# Substitutions in a nanobody against a Bradyrhizobium ferredoxin-domain protein

The starting design is a nanobody (VHH) modelled against a (2Fe-2S) ferredoxin domain-containing protein from Bradyrhizobium.

Target sequence: MALPSIVRPRRAAPVLVCRKCLKRSDDPKAFRKAIKHALRPEDDRGSGPREKPARIVMTSCFGLCPKRAVVVTGGVRAQRGEYVLVSDTQDIPGALALLRDDQNKSS

Starting nanobody: QVQLVESGGGLVQAGGSLRLSCAASRYLSDSYNVAWFRRAPGKEREFVAAIQLRRGNTYYADSVKGRFTISRDHAKNTVSLQMNSLRPEDTAVYYCAIQDSDVIVIGASAFDYWGQGTRVTVSA

Here is the predicted structure of the unmutated complex.
């Protein structure tokens, strides 16, 4: 291949999670499980869904040191250099909604 | 609309301390998150510290952790940034900003209202 190419897999943009923040959290396994659960596709009309759920990608530090929060980003937020800080697992669905790659593209 | 005014900037020698204050034109309800950003000459605005008013949670950039403390004074309706062990690299204009969100999002474009800034110069 002489030139690079762009491909668009049938998978939502990844959710990037700071590894260090997660390891410092109260219950890293529960937090990761809650994210994975919240990323499951919601039931939809059986119209032949084409998009696989987003993968969780562990990253190095983003330059933030939250005391009791996990730093996540993805999609449009990542393009803007924006980070969502999640201090409680009950906030995970709302945090992931802020990251969705078709979040209105409200620029 | 909320107007924000920063104060407390100035010239200080390395190793010194300053306390910045951010006053709002109206009461800041617990739905707001307040952050300090800074801009050094020729650089982009960078996050310094934030406080979620609802829960009192605080967040800091790695570069300032252990040296800076963000706090809220309910009675004065202000948010302060205590800056200790200042370094020349901390020289910047410091901005206070607020965001109306239950989940804090860090990034300059995620904040709706900004102050005009207060200048901090740290000499060697």
């Amino acid at each position: 291949m002489a030139l690079p190419s762009i491909v668009r897999p049938r998978r939502a943009a990844p959710v990037l999670v700071c590894r260090k923040c997660l390891k410092r959290s109260d219950d890293p396994k529960a937090f990761r499980k809650a994210i994975k659960h919240a990323l499951r596709p919601e039931d939809d009309r059986g119209s032949g869904p084409r998009e696989k759920p987003a993968r969780i990608v562990m990253t190095s530090c983003f330059g933030l040191c939250p005391k009791r929060a996990v730093v996540v980003t993805g999609g449009v937020r990542a393009q803007r250099g924006e980070y969502v800080l999640v201090s409680d697992t009950q906030d995970i669905p709302g945090a992931l909604a802020l990251l969705r790659d078709d979040q209105n593209k409200s620029s | 609309q909320v107007q924000l005014v920063e104060s407390g900037g100035g010239l200080v020698q390395a190793g010194g301390s300053l306390r910045l204050s951010c006053a709002a034109s109206r009461y800041l309800s617990d739905s707001y998150n307040v952050a300090w950003f800074r801009r050094a000459p020729g650089k982009e605005r960078e996050f310094v510290a934030a406080i979620q008013l609802r829960r009192g949670n605080t967040y800091y950039a790695d570069s300032v952790k252990g040296r800076f403390t963000i706090s809220r004074d309910h009675a004065k309706n202000t948010v302060s940034l205590q800056m200790n062990s200042l370094r020349p690299e901390d020289t910047a204009v410091y901005y206070c900003a607020i965001q109306d969100s239950d989940v804090i999002v860090i990034g300059a474009s995620a904040f709706d209202y900004w102050g005009q800034g207060t200048r901090v110069t740290v000499s060697a």

Residues are numbered sequentially along each chain, without an antibody numbering scheme. Every structure and change in binding described here is a prediction, not a measurement.

The binder's CDR3 runs alongside a short target strand, with I104 and I106 making backbone hydrogen bonds to target L85 and Y83, respectively. Binder V103 and V105 pack nearby, while S109 and A110 hydrogen-bond to target E82. In CDR2, R55 pairs with target D91, N57 hydrogen-bonds to target S87, and Y59 rests on target P66, A69 and L85. Framework residues F47 and D62 meet the target loop from G63 to C65, and binder K65 lies near the similarly charged target R24.

Each mutant is compared with the parent sequence, the best design up to that point. Substitutions are always in the binder.

## Mutant 1: Y59F/A110Y

Y59F removes the hydroxyl from the ring lying on target P66, A69 and L85, and A110Y enlarges a CDR3 residue whose backbone bonds to target E82. The modelled interaction gets much weaker. No reliable pose emerges, and the loss cannot be assigned to either substitution.

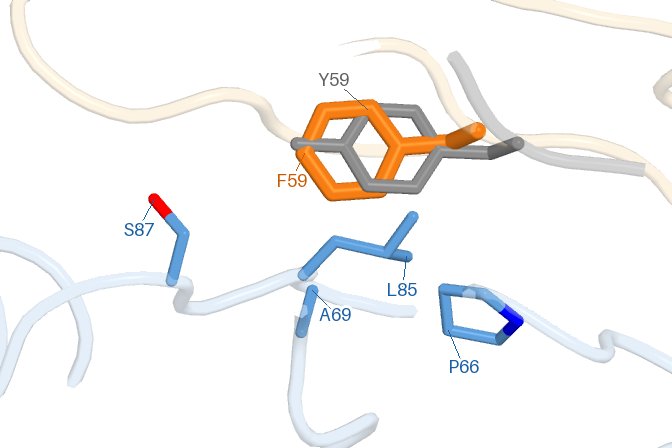
Y59F with target P66, A69, L85 and S87, showing the old side chain in gray, the new one in orange and target residues in blue. Throughout, dashed lines are the polar contacts of just the one model drawn; some don't hold up in repeat predictions, and the text doesn't count them.

## Mutant 2: R55H/Y59L

Two CDR2 residues change: R55, which forms a salt bridge to target D91, and Y59, which covers target P66, A69 and L85. The mutant scores below the parent sequence, and its placement is uncertain. A mostly neutral histidine would replace the charge pair poorly and leucine lacks a broad ring face, so either could contribute.

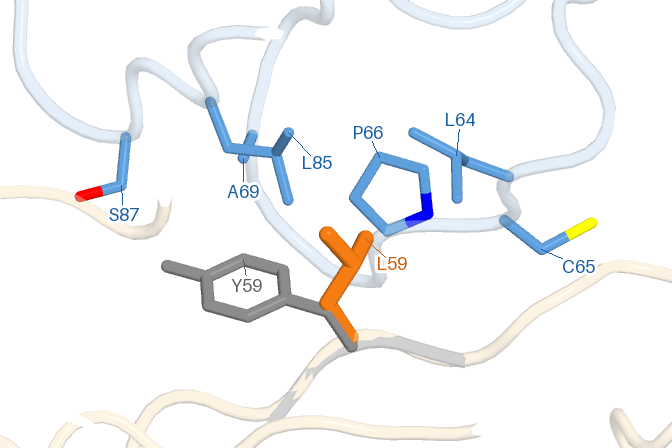
Y59L laid onto the parent pose, near target P66, A69, L85 and S87.

## Mutant 3: I104L

In CDR3, I104 meets target L85 through both backbone and side chain. Replacing it with leucine is expected to reduce affinity. The complex is too uncertain to inspect, but moving the branch point away from the backbone may make the extended, strand-like shape less favorable.

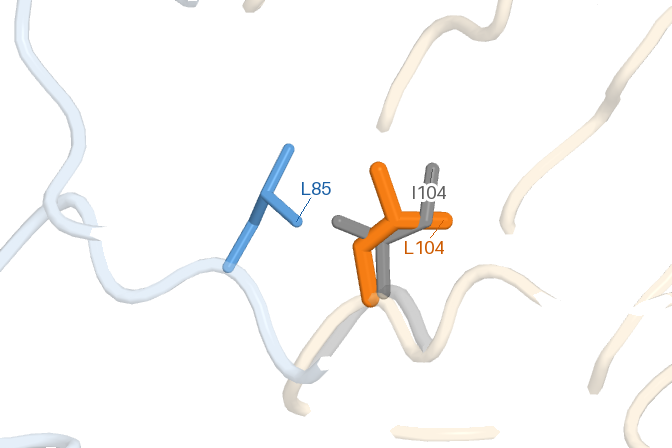
I104L beside target L85.

## Mutant 4: Y59M

A flexible methionine replaces the CDR2 ring over target P66, A69 and L85. This mutant is predicted to bind far more weakly, with no dependable pose. As a single substitution, it suggests that hydrophobic character alone is insufficient at position 59.

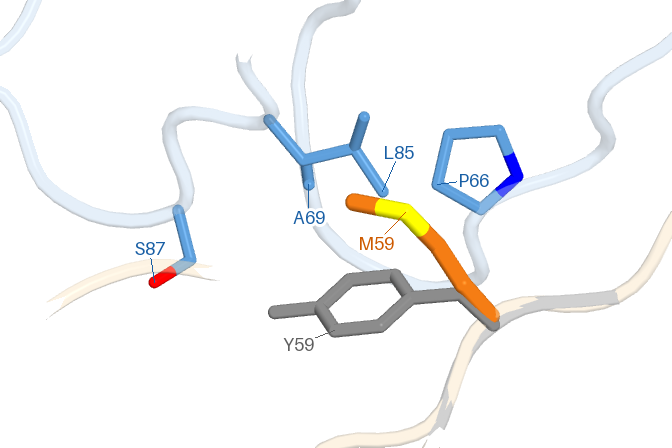
Y59M superimposed on the parent pose, with target P66, A69, L85 and S87.

## Mutant 5: Y59W/I104W

Tryptophan replaces both Y59 and I104, which touch target L85 from CDR2 and CDR3. The pair is computed to be strongly unfavorable. The model settles on no clear arrangement; two bulky rings might crowd the same target residue, but their effects are not separated.

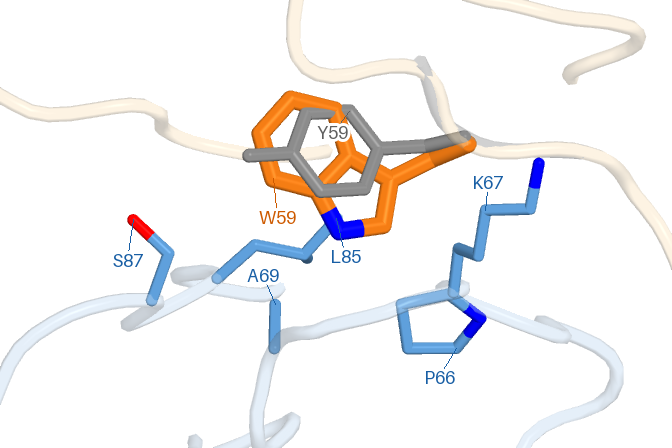
Y59W laid onto the parent pose, with target P66, K67, A69, L85 and S87.

## Mutant 6: N57V

N57 in CDR2 hydrogen-bonds to S87 in a target loop. With valine in its place, the design scores far below the parent sequence. Its contacts cannot be read reliably, but valine's side chain cannot form that bond and is probably too short to compensate by packing.

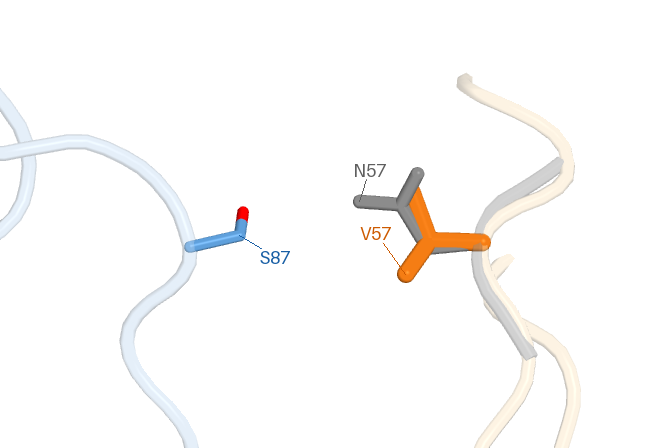
N57V placed on the parent pose beside target S87.

## Mutant 7: R55T/Y59W

Threonine replaces the arginine paired with target D91, and tryptophan replaces the tyrosine on target P66, A69 and L85. Predicted binding is much weaker, and the binder has no well-defined position. The lost charge, the larger ring or both could be responsible.

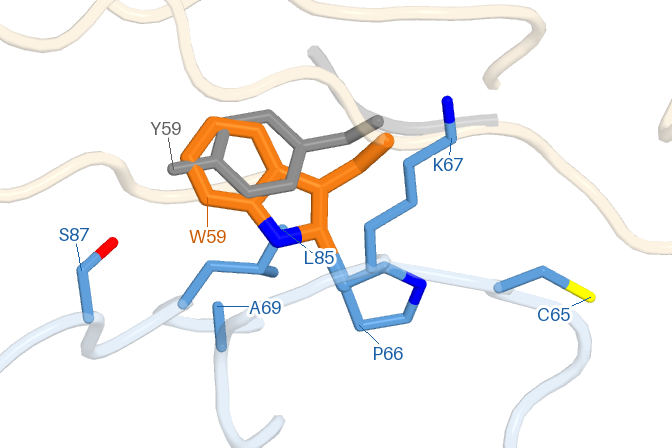
Y59W among target C65, P66, K67, A69, L85 and S87.

## Mutant 8: N57Y

The CDR2 asparagine bonded to target S87 becomes tyrosine. The modelled interaction gets much stronger, and N57Y is carried forward into the parent sequence.

Y57 lies against target S87 and D88 and hydrogen-bonds to D88, while binder V103 gains contact with target V84. Tyrosine probably suits this polar loop because it offers a broad packing surface and a hydroxyl at long reach, neither of which valine provides.

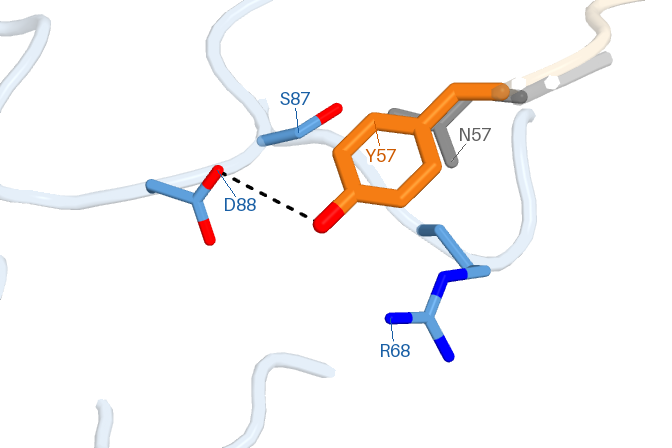
N57Y with target R68, S87 and D88.

## Mutant 9: I104L

With Y57 now present, leucine again replaces the isoleucine that packs against and bonds to target L85. The mutant is predicted to bind more weakly.

L104 keeps both interactions. Elsewhere, binder V103 gains contact with target L98, and binder Y57 loses its hydrogen bond to target D88. A small shift of the interface is plausible, and losses in both backgrounds suggest that isoleucine's shape matters.

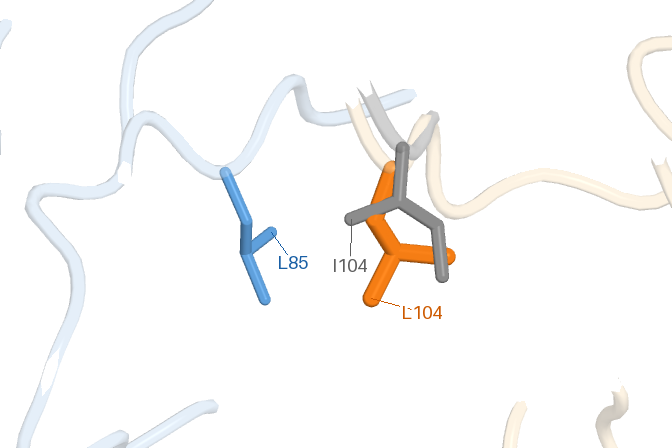
I104L next to target L85.

## Mutant 10: I106L

I106 in CDR3 touches target L64 and L85 and makes a backbone hydrogen bond to target Y83. Changing it to leucine is expected to reduce affinity sharply.

L106 retains those partners, although binder Y57 loses its hydrogen bond to target D88. The contacts do not readily explain so large a drop.

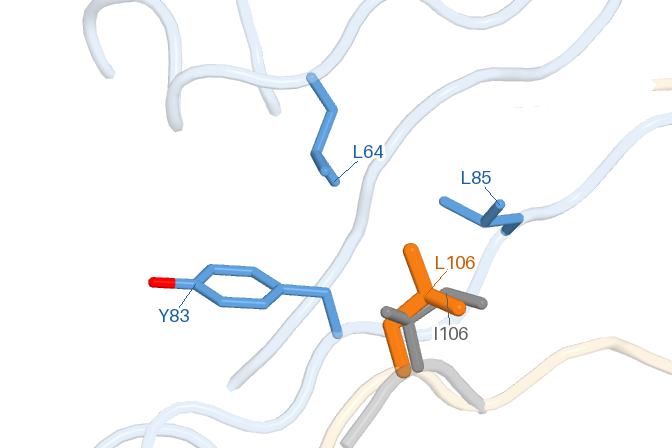
I106L with target L64, Y83 and L85.

## Mutant 11: Y59H

Histidine replaces Y59, which in this parent sequence rests on target A69 and L85 and hydrogen-bonds to target S87. The substitution is computed to be highly unfavorable and gives no trustworthy pose. The smaller, more polar ring may be unable both to cover the nonpolar patch and to reach the serine.

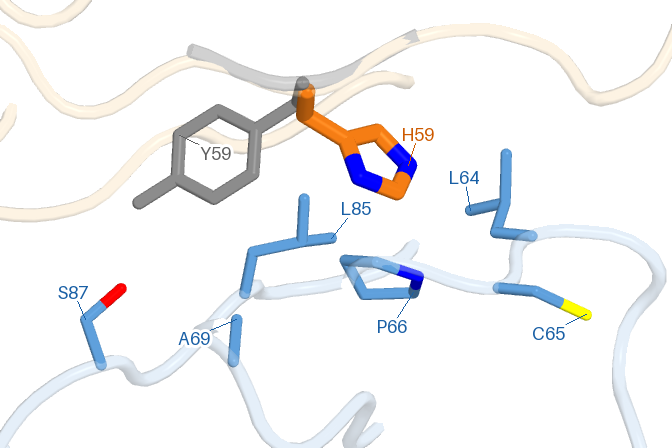
Y59H overlaid on the parent pose, near target P66, A69, L85 and S87.

## Mutant 12: V103I

V103 in CDR3 contacts V84 on the target strand and D91 on a target helix; isoleucine lengthens it by one carbon. The mutant is predicted to bind more tightly, so the parent sequence becomes N57Y/V103I.

I103 lies along the target helix, touching D91, G94, A95 and L98, and no longer contacts target V84. The small glycine and alanine probably leave a shallow hollow that the extra carbon fills, while branching next to the backbone is preserved.

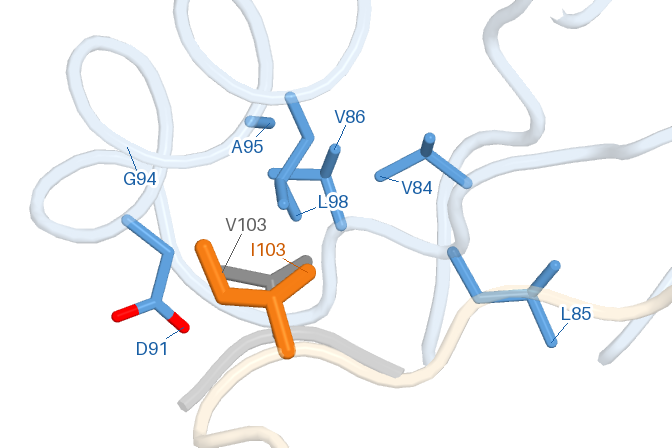
V103I with target V84, D91, G94, A95 and L98.

## Mutant 13: I104G

Glycine removes the side chain of I104, the CDR3 partner of target L85. The modelled interaction becomes far weaker, and the pose is unresolved. Glycine can still form backbone hydrogen bonds, so the likely costs are lost packing and a more flexible loop.

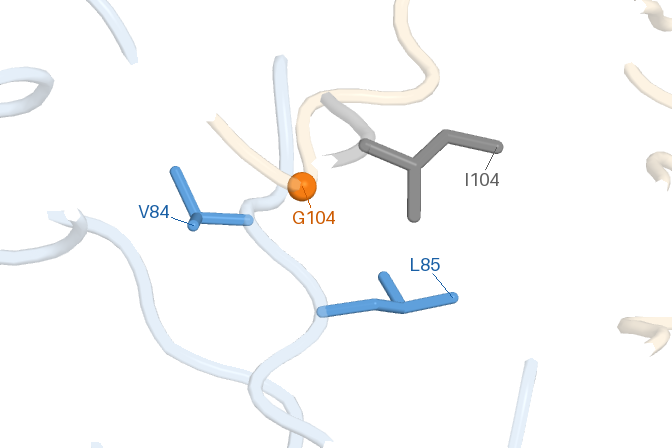
I104G laid onto the parent pose, with target V84 and L85.

## Mutant 14: A110Y

A110 in CDR3 sits against target E82, with its backbone hydrogen-bonded to target E82 and N104. A tyrosine here scores below the parent sequence.

Y110 trades those contacts for packing against target K105. Binder K65 also loses its bond to the backbone of target C65, and binder V105 parts from target V84. The ring seems too bulky for the close approach that alanine allows.

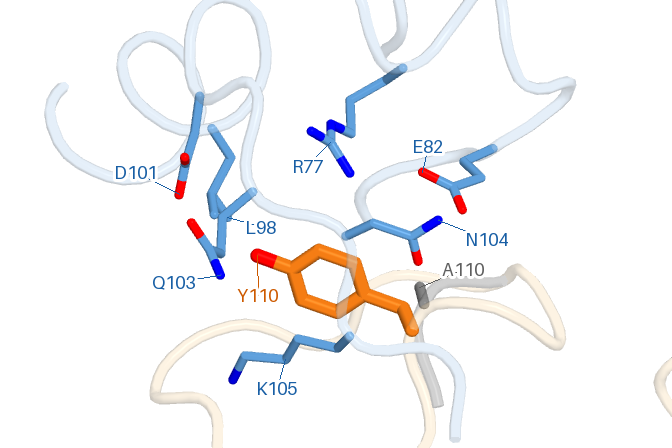
A110Y near target R77, E82, N104 and K105.

## Mutant 15: I106L

Leucine replaces I106 in the N57Y/V103I background, where the isoleucine still contacts target L64 and L85 and bonds to target Y83. Predicted binding is weaker.

The contacts are unchanged and offer no explanation. Since leucine loses in both backgrounds, isoleucine's branching may better support the backbone pairing or the fine fit.

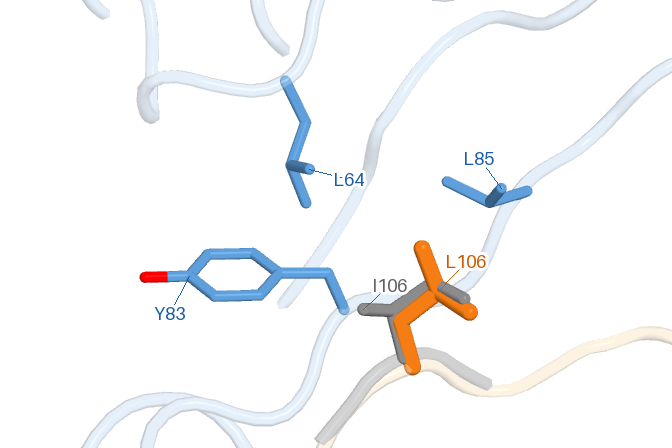
I106L beside target L64, Y83 and L85.

## Mutant 16: S101I

S101 in CDR3 only grazes target L98, and isoleucine makes it larger and nonpolar. Predicted affinity is about the same, and the parent sequence is kept.

I101 contacts target L98 and K105, but binder I103 loses its contact with target L98. One contact may simply be replacing another.

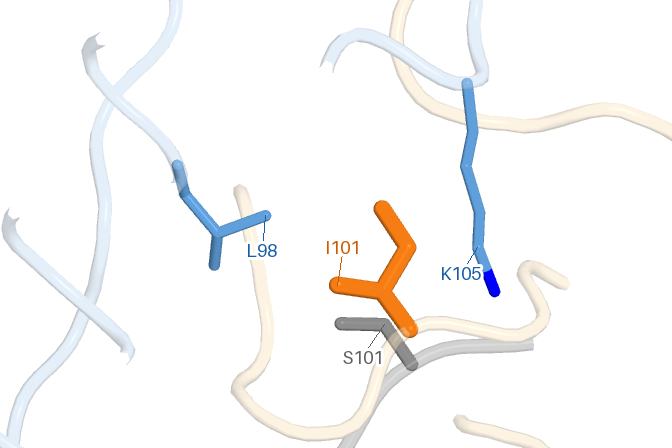
S101I with target L98 and K105.

## Mutant 17: Y57M/A110L

Methionine replaces Y57, which here rests on target S87, and leucine replaces A110, whose backbone bonds to target E82 and N104. Together they are expected to reduce affinity greatly. No convincing pose results. Losing the ring and crowding position 110 both fit earlier mutants, but their shares are unknown.

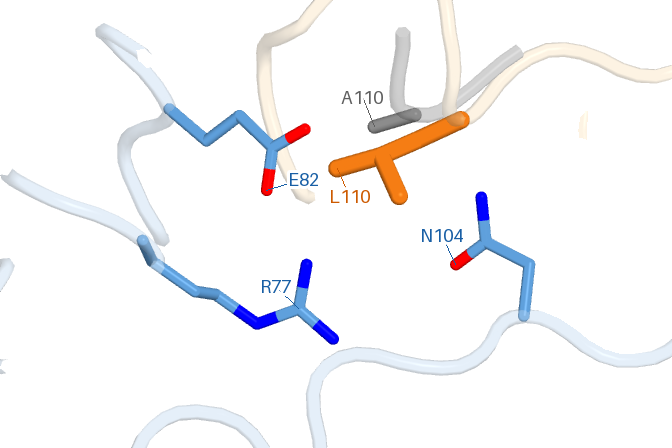
A110L with target R77, E82 and N104.

## Mutant 18: Y57H/Y59T

Two CDR2 tyrosines give way to smaller residues. Y57 lies on target S87, while Y59 bonds to that serine and covers target P66, A69 and L85. The mutant scores far below the parent sequence.

H57 touches target R68 and hydrogen-bonds to target S87. T59 keeps target P66 and L85 but loses A69 and the S87 bond. Binder Y60 gains a backbone bond to target C65, while binder K65 swaps its bond to that cysteine for packing. The new contacts apparently cannot make up for the two tyrosines, though neither substitution is isolated.

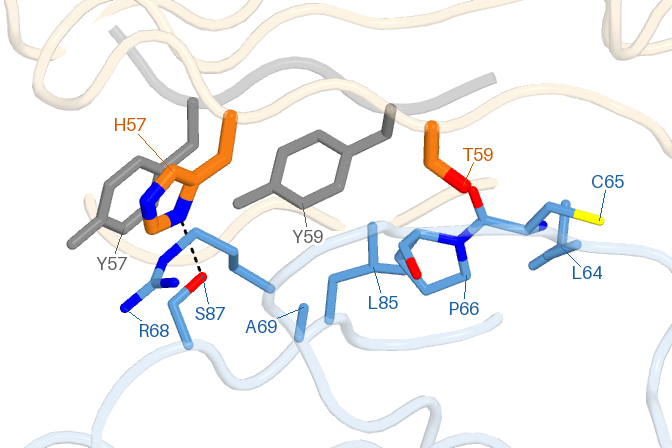
Y57H/Y59T with target P66, R68, A69, L85 and S87.

## Mutant 19: S101R/S109R

Two CDR3 serines become arginine: S101, at the edge of target L98, and S109, which hydrogen-bonds to target E82. The pair is expected to enhance affinity, and both substitutions are kept.

R101 forms a salt bridge with target D102 and a hydrogen bond to the backbone of target Q103, despite lying near the positive target R77. R109 makes only marginal contact with target E82. Binder Y57 gains packing against target D88, binder V105 shifts from target V84 to E82, and binder A110 loses its backbone bond to that glutamate. The contacts point toward R101 as the source of the gain, but neither arginine is tested alone.

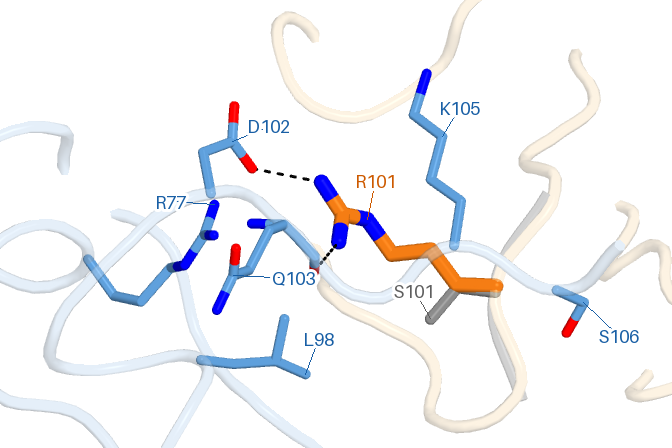
S101R near target R77, L98, D102, Q103 and K105.

## The resulting design: N57Y/S101R/V103I/S109R

The best design of the series has a confidently modelled interface and is predicted to bind far more tightly than the start.

Final sequence: QVQLVESGGGLVQAGGSLRLSCAASRYLSDSYNVAWFRRAPGKEREFVAAIQLRRGYTYYADSVKGRFTISRDHAKNTVSLQMNSLRPEDTAVYYCAIQDRDIIVIGARAFDYWGQGTRVTVSA

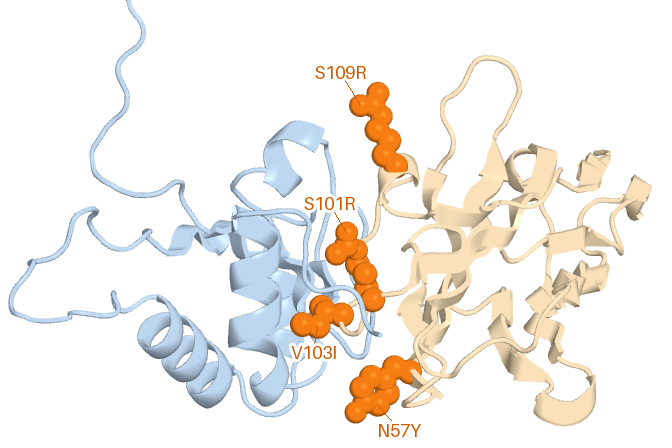
The whole final complex, with the target in pale blue, the binder in pale orange and the side chains of N57Y/S101R/V103I/S109R as orange spheres.

## What this target wants from a binder

The predictions favor a nonpolar CDR3 segment whose backbone pairs with target Y83 and L85. Isoleucine is preferred at binder positions 104 and 106, even over its isomer leucine, and at position 103, where it reaches along the target helix from D91 to L98.

In CDR2, they favor tyrosine at both 57 and 59, each combining ring packing with a hydrogen bond. Y57 meets target S87 and D88, while Y59 covers target P66, A69 and L85 and bonds to S87. Every mutant that replaces Y59 scores lower. Framework F47 adds packing against target L64 but is never varied.

Charge pairs surround this core in the final model: binder R55 with target D88 and D91, binder R101 with target D102, and binder D112 with target K105. Their individual value is less certain, since R101 is favored only in combination with R109, R55 changes only alongside Y59, and D112 is untested.

The predictions argue against valine at binder position 57, methionine or histidine at 59, leucine or glycine at 104, leucine at 106, and a bulky replacement for the alanine at 110.